The target was a DUF1911 domain-containing protein from Brachyspira.

Target sequence: MRDKLKDEKYFRNYLTKLQKEMSIVKYPGYLSTLFFKTIMAKYSIGENVASLMDDYNNMIDIFIKSFDKEMTSYDSILSALSLSVIFNIENIKKLEIIIKESEKYNDYIIQFLFNSKNYNDYNVKWEDMLPIKDIIEDCKNNNKKEAEKKMKSYLDNWYNNNEDAYWYETHKSKAKIYFGYWCLEAASLTYLLDLDDSEYLDNQYYPKDLVKYARENKTI

Starting nanobody, numbered sequentially along the chain: QVQLVESGGGLVQTGGSLRLSCAASGRTSSINAVGWFRQAPGKEREFVSSIFWNVDGTFYANSVKGRFTISRDNAKNTVYLQMNSLKAEDTAVYYCAAVLDIGMTITEEDDAQYWGQGTQVTVSS

The two are predicted to dock like this:
Amino acid sequence: MRDKLKDEKYFRNYLTKLQKEMSIVKYPGYLSTLFFKTIMAKYSIGENVASLMDDYNNMIDIFIKSFDKEMTSYDSILSALSLSVIFNIENIKKLEIIIKESEKYNDYIIQFLFNSKNYNDYNVKWEDMLPIKDIIEDCKNNNKKEAEKKMKSYLDNWYNNNEDAYWYETHKSKAKIYFGYWCLEAASLTYLLDLDDSEYLDNQYYPKDLVKYARENKTI
Amino acid sequence: QVQLVESGGGLVQTGGSLRLSCAASGRTSSINAVGWFRQAPGKEREFVSSIFWNVDGTFYANSVKGRFTISRDNAKNTVYLQMNSLKAEDTAVYYCAAVLDIGMTITEEDDAQYWGQGTQVTVSS
């Protein structure tokens, strides 16, 4: 078990519920979201990260085919990019092609995740994401220790900074809609920037085993 | 937070029609799906119908297919349930329910995050 808020019985029931919903949902964008929740819930219950690859492949294929330049949210783009850094970096180029039709393309963090040489030409779209830019800039200036402290602070504030997210407070709901709280950009940036995560390793929102998986499966 | 207020319930004869309304307020831009449930005296609350807020998609319990129609007016933040060919077994308190959880329909009670207070529908012979 990786989640500390719900038990194994809850997540087994939730995963069963997700499979039922997948059998009746016809809108592709929603189907992609159900695969995303499946990845998160399987991570939360403690599944081996390598076993999540099939759900990731299903999610990303549908995400690409169903991308909508106006409807697809910034958070879902950030999640898709972050999971692609972890599971299959080859998908970053495919995502760049489809995302360039959206205004969300014009964002410092999105451009950094594309590995764009011109990412510094863009602004951070969301104020709450400004610490991510500071972390990246610290690393560029050889200030990794400061970057690691800022990542700890980002993680400490992450839950409350997402009070408008659809998943916020779902662990308190009587509805079975909680899939776990995982800051995926913390994982992807820790991996890409080669950060020492010892200062935030035990943070409840840090998906440390995604980073471990990426580091163990890296090919240069 | 989302608040839901049902209206349009009442007394109607068998074979008659009623239209229920569910007005949503609060974080209405975040609503993903809205549904109707009903509870007859001494019975568990059961699913009636649901609709996605922003995309095409409607769902019906088998007992109401062909007789009930769910619809929405996003400009008014309102969902409607048109109930035709009403039967005595349709007598119940009708509840509106909503979920903000992206990708999920409402077909079971534990799919819903927010509930209205209910409106009584009574079908007499």

Every structure and outcome here reflects a model's prediction of the interface, not a laboratory measurement.

The first round made two replacements in the binder, G to P at position 103 and D to E at position 111. G103 had grazed target V25, Y30, L34 and K37, while D111 formed a salt bridge with target K17 near the like-charged E21. Predicted binding was essentially unchanged, so the starting design remained the incumbent, the basis for further replacements. The binder docked differently, with P103 against target Y27 and G29 and E111 against target I177, making either replacement hard to judge.

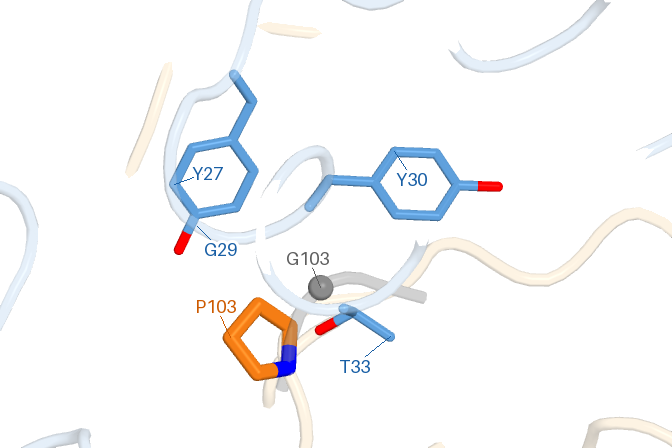
G to P at position 103, with the old binder overlaid on the new pose, the old residue gray, the new orange, and target Y27, G29, Y30 and T33 blue. Here and below, any dashes link polar atoms that lie close in one sampled model; the text goes by what most predictions agree on, which may be fewer bonds.

Next came S to M at position 30 and I to E at position 102. S30 had no stable partner; I102 lay against target Y30, T33 and Y166. Predicted binding improved, and both were kept. M30 reached target Y166, while E102 preserved the isoleucine's contacts. Methionine against an aromatic ring plausibly helped, though neither replacement was tested alone.

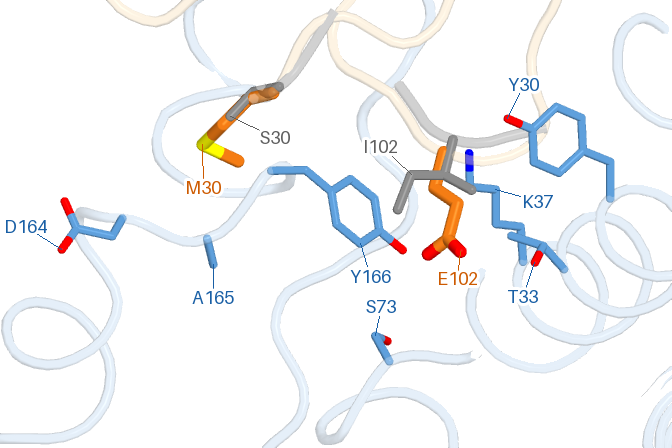
S to M at position 30 and I to E at position 102, with target Y30, T33, K37 and Y166.

Round three tried T to Y at position 105, where threonine brushed target E21 and I24. This was predicted to weaken binding greatly and was discarded. The tyrosine pressed against both residues, but binder N32 lost its packing with target Y30, suggesting that the bulk disturbed the fit.

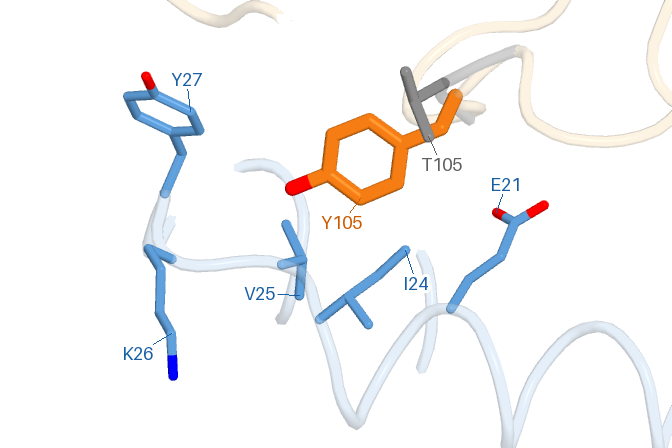
T to Y at position 105, beside target E21 and I24.

Round four combined N to D at position 32 with G to D at position 103. N32 had leaned on and hydrogen-bonded to target Y30, which G103 skimmed. Predicted binding was reduced, and the incumbent stayed. D32 kept only the hydrogen bond, while D103 gained one to target T33. Partly burying carboxylates may have cost more than it returned.

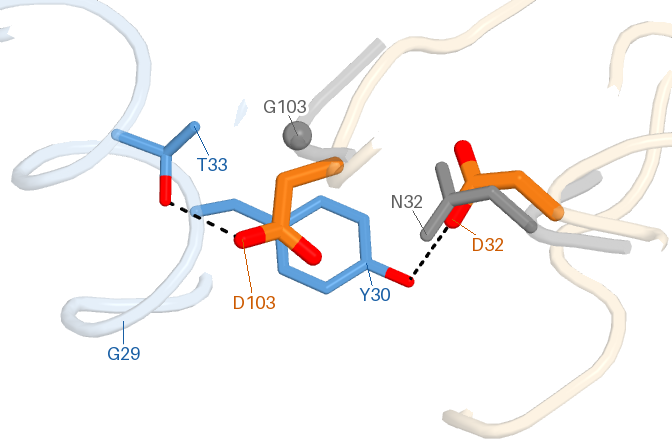
N to D at position 32 and G to D at position 103, with target G29, Y30 and T33.

F to Y at position 59 altered a ring that only grazed target I24. With predicted binding improved, this became the incumbent. Y59 rested against target I24 and K26 and hydrogen-bonded to their backbones, and binder T58 gained a backbone hydrogen bond to K26. The added hydroxyl probably anchored this stretch of CDR2.

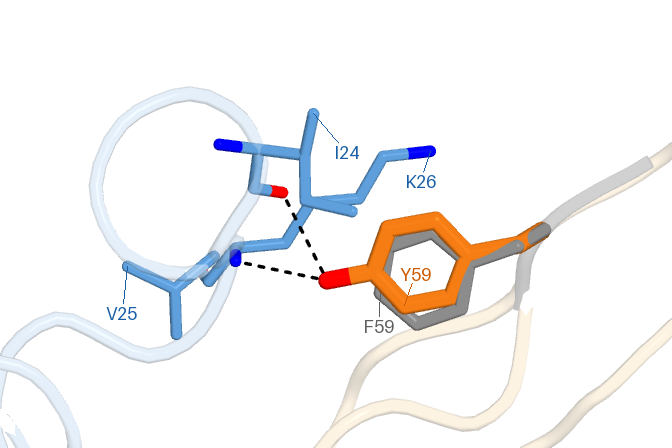
F to Y at position 59, alongside target I24, V25 and K26.

Round six paired F to V at position 52 with D to L at position 101. F52 had contacted target Y30, and D101 had formed a salt bridge with target K37. Predicted binding was sharply reduced, and both were dropped. V52 still reached Y30, and L101 touched target K37, Y166, W167 and I177, but binder N32 and V55 lost their packing against Y30. The missing ring, the missing charge or both could have been responsible.

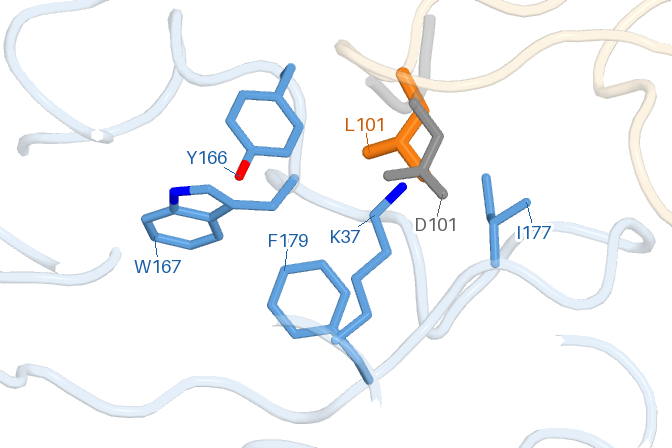
D to L at position 101, among target K37, Y166, W167 and I177.

T to S at position 107 removed a methyl group from a residue lightly touching target I24. The replacement was predicted to weaken binding and was set aside. S107 remained marginal, and binder R27 lost its salt bridge with target D164. The local contacts offered no clear explanation.

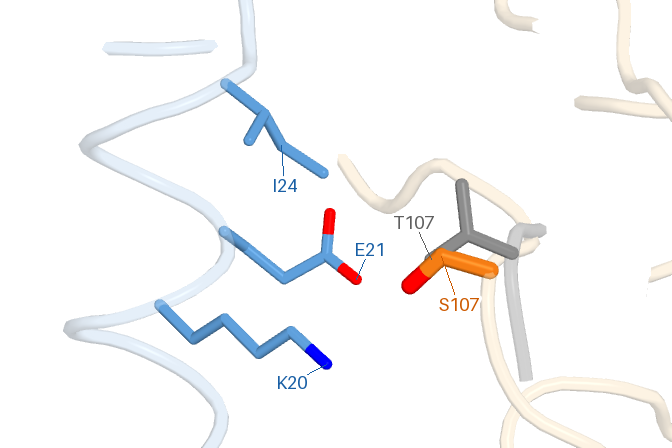
T to S at position 107, near target K20, E21 and I24.

Round eight tested F to R at position 52, replacing the ring against target Y30. Predicted binding was greatly reduced, so F52 stayed. Arginine still touched Y30 and added a salt bridge with target E21, but binder T58 and Y59 lost their hold on target K26. The new charge pair apparently could not compensate.

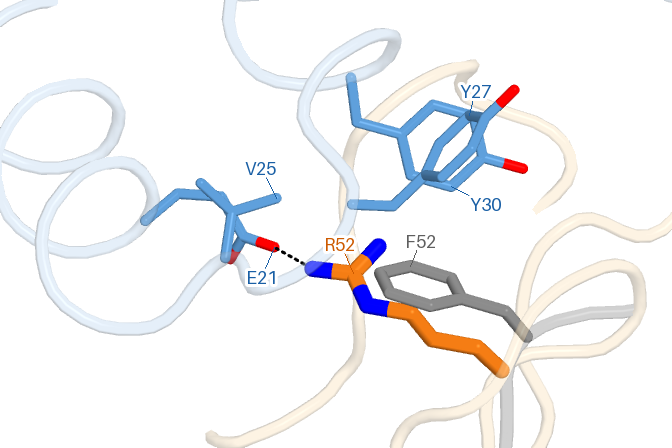
F to R at position 52, with target E21, V25, Y27 and Y30.

G to W at position 103 followed, where glycine skimmed target Y30, T33, L34 and K37. It was predicted to weaken binding severely and was rejected. W103 lay against target G29, Y30, D68 and M71, while binder M30 lost target Y166 and binder N32 lost Y30. The indole probably could not fit without rearranging the interface.

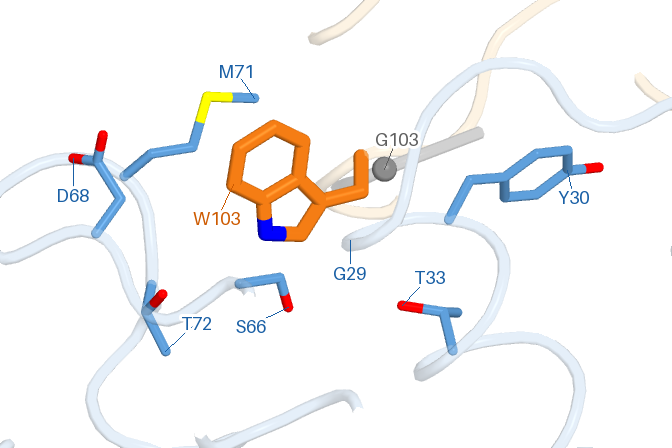
G to W at position 103, with the old binder overlaid on the new pose, near target G29, Y30, D68 and M71.

Round ten joined G to S at position 103 with D to S at position 110. The glycine's contacts were faint, whereas D110 formed salt bridges with target K17 and K176. Predicted binding was reduced, leaving the incumbent in place. S103 hydrogen-bonded to target K37; S110 retained the backbone hydrogen bonds but lost the salt bridges. Losing the charge was a plausible cause, though crowding at 103 could have contributed.

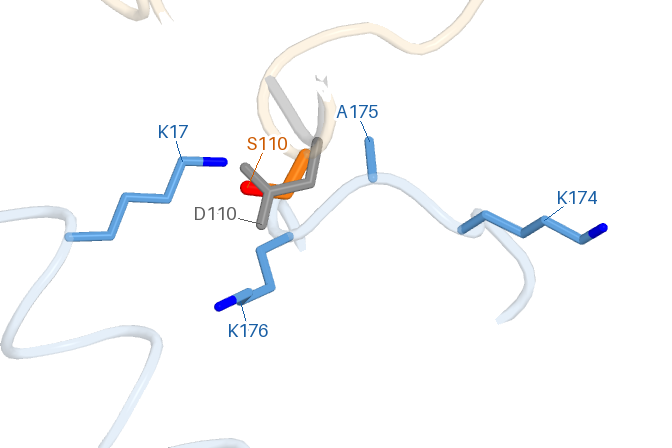
D to S at position 110, beside target K17 and K176.

V to T at position 99 changed a residue in glancing contact with target I177. It was predicted to strengthen binding and was carried forward. T99 had no persistent target partner, and binder D110 lost its backbone hydrogen bond to target K17, so the contacts did not explain the gain.

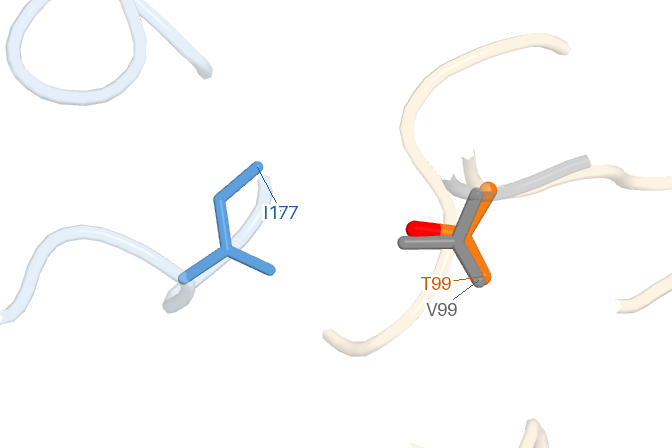
V to T at position 99, with target I177.

Round twelve tried F to I at position 52, whose ring now lay against target Y27 and Y30. Predicted binding was reduced, and the incumbent held. I52 touched both tyrosines, but binder V55 lost Y30 and binder Y59 lost its hydrogen bond to target I24. As with valine and arginine, neighbouring contacts suffered, suggesting that phenylalanine supported CDR2's fit.

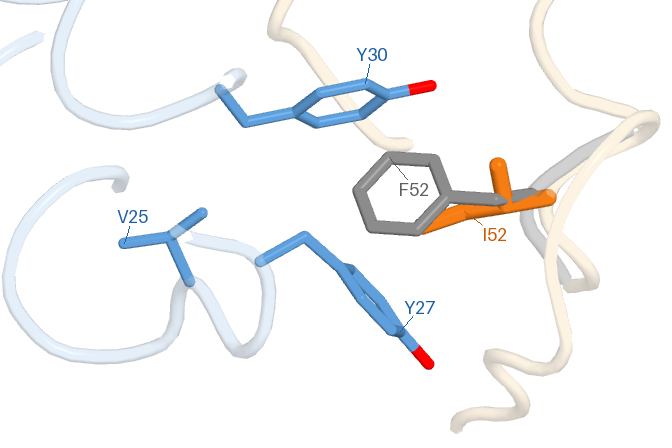
F to I at position 52, near target V25, Y27 and Y30.

Y to G at position 59 removed the side chain engaging target I24 and K26. A large reduction in predicted binding followed, and tyrosine was retained. G59 made no lasting contact, and binder T58 lost its bond to K26, reinforcing the reading of Y59 as an anchor.

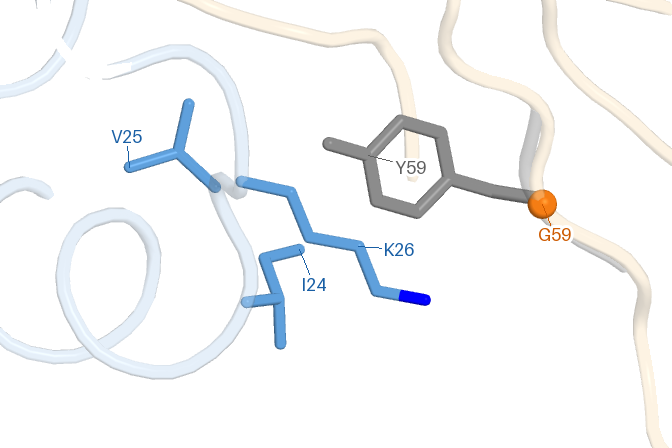
Y to G at position 59, with target I24, V25 and K26.

D to Y at position 111 replaced the acid paired with target K17 and close to target E21. This was predicted to weaken binding and was not kept. Y111 hydrogen-bonded to the K17 backbone and rested against E21, while binder T58 and Y59 lost contacts. Those losses and the missing salt bridge probably outweighed any relief from repulsion.

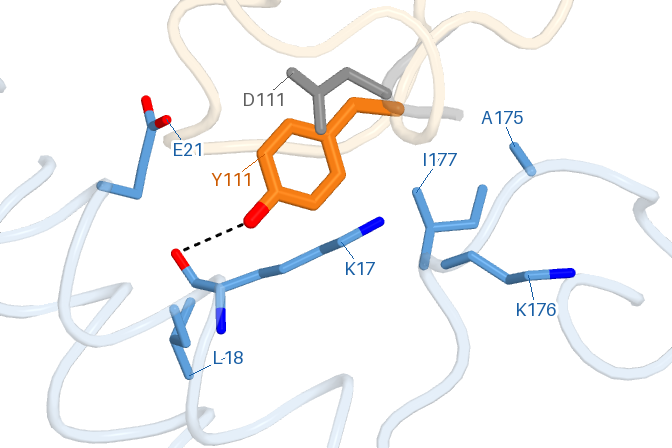
D to Y at position 111, among target K17, L18, E21 and I177.

Round fifteen made V to I at position 55, where valine sat against target Y27 and Y30. Predicted binding was reduced, so valine stayed. I55 kept both partners, while binder E102 lost contact with target T33. The extra carbon may have nudged the interface, but the cause was unclear.

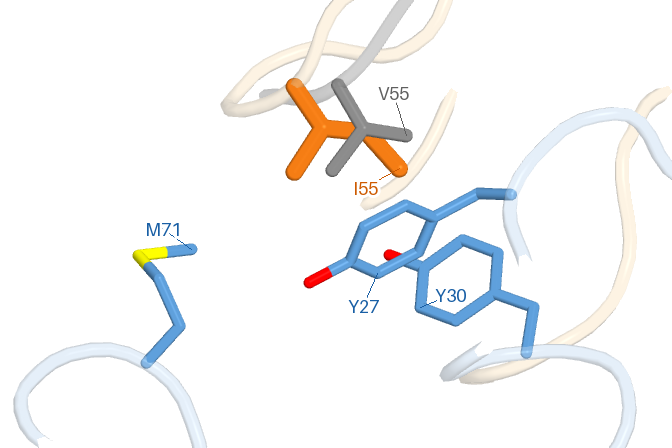
V to I at position 55, with target Y27, Y30 and M71.

The best design carried M30, Y59, T99 and E102, and its predicted binding was greatly improved over the start, with a confidently modelled interface.

Final sequence: QVQLVESGGGLVQTGGSLRLSCAASGRTSMINAVGWFRQAPGKEREFVSSIFWNVDGTYYANSVKGRFTISRDNAKNTVYLQMNSLKAEDTAVYYCAATLDEGMTITEEDDAQYWGQGTQVTVSS

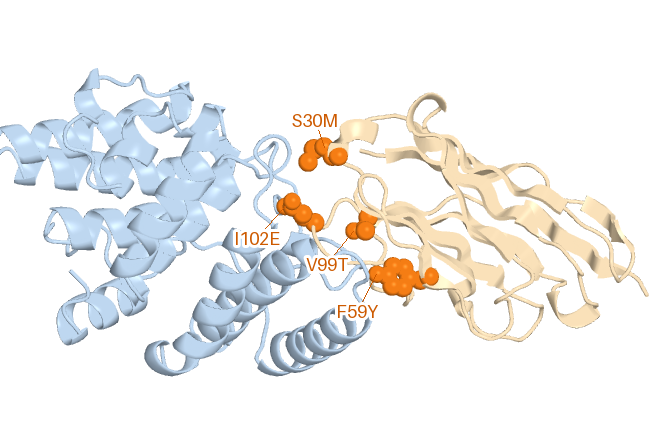
The whole final complex, with the target pale blue, the binder pale orange and the side chains that differ from the start as orange spheres.

Against this target, the predictions favored a binder with phenylalanine at 52 and compact valine at 55 against target Y27 and Y30, asparagine at 32 bonding to Y30, and tyrosine at 59 holding the backbone of target I24 and K26. They favored keeping CDR3 acidic, with D101, E108, D110 and D111 meeting the target's lysines, while binder M104 lay against target L18 and L34. Binder M30 and E102, both beside target Y166, were supported only as a pair, and threonine was preferred at 99, 105 and 107. The predictions argued against bulky rings at binder positions 103 and 105, removing the rings at 52 and 59, and giving up salt bridges for extra packing.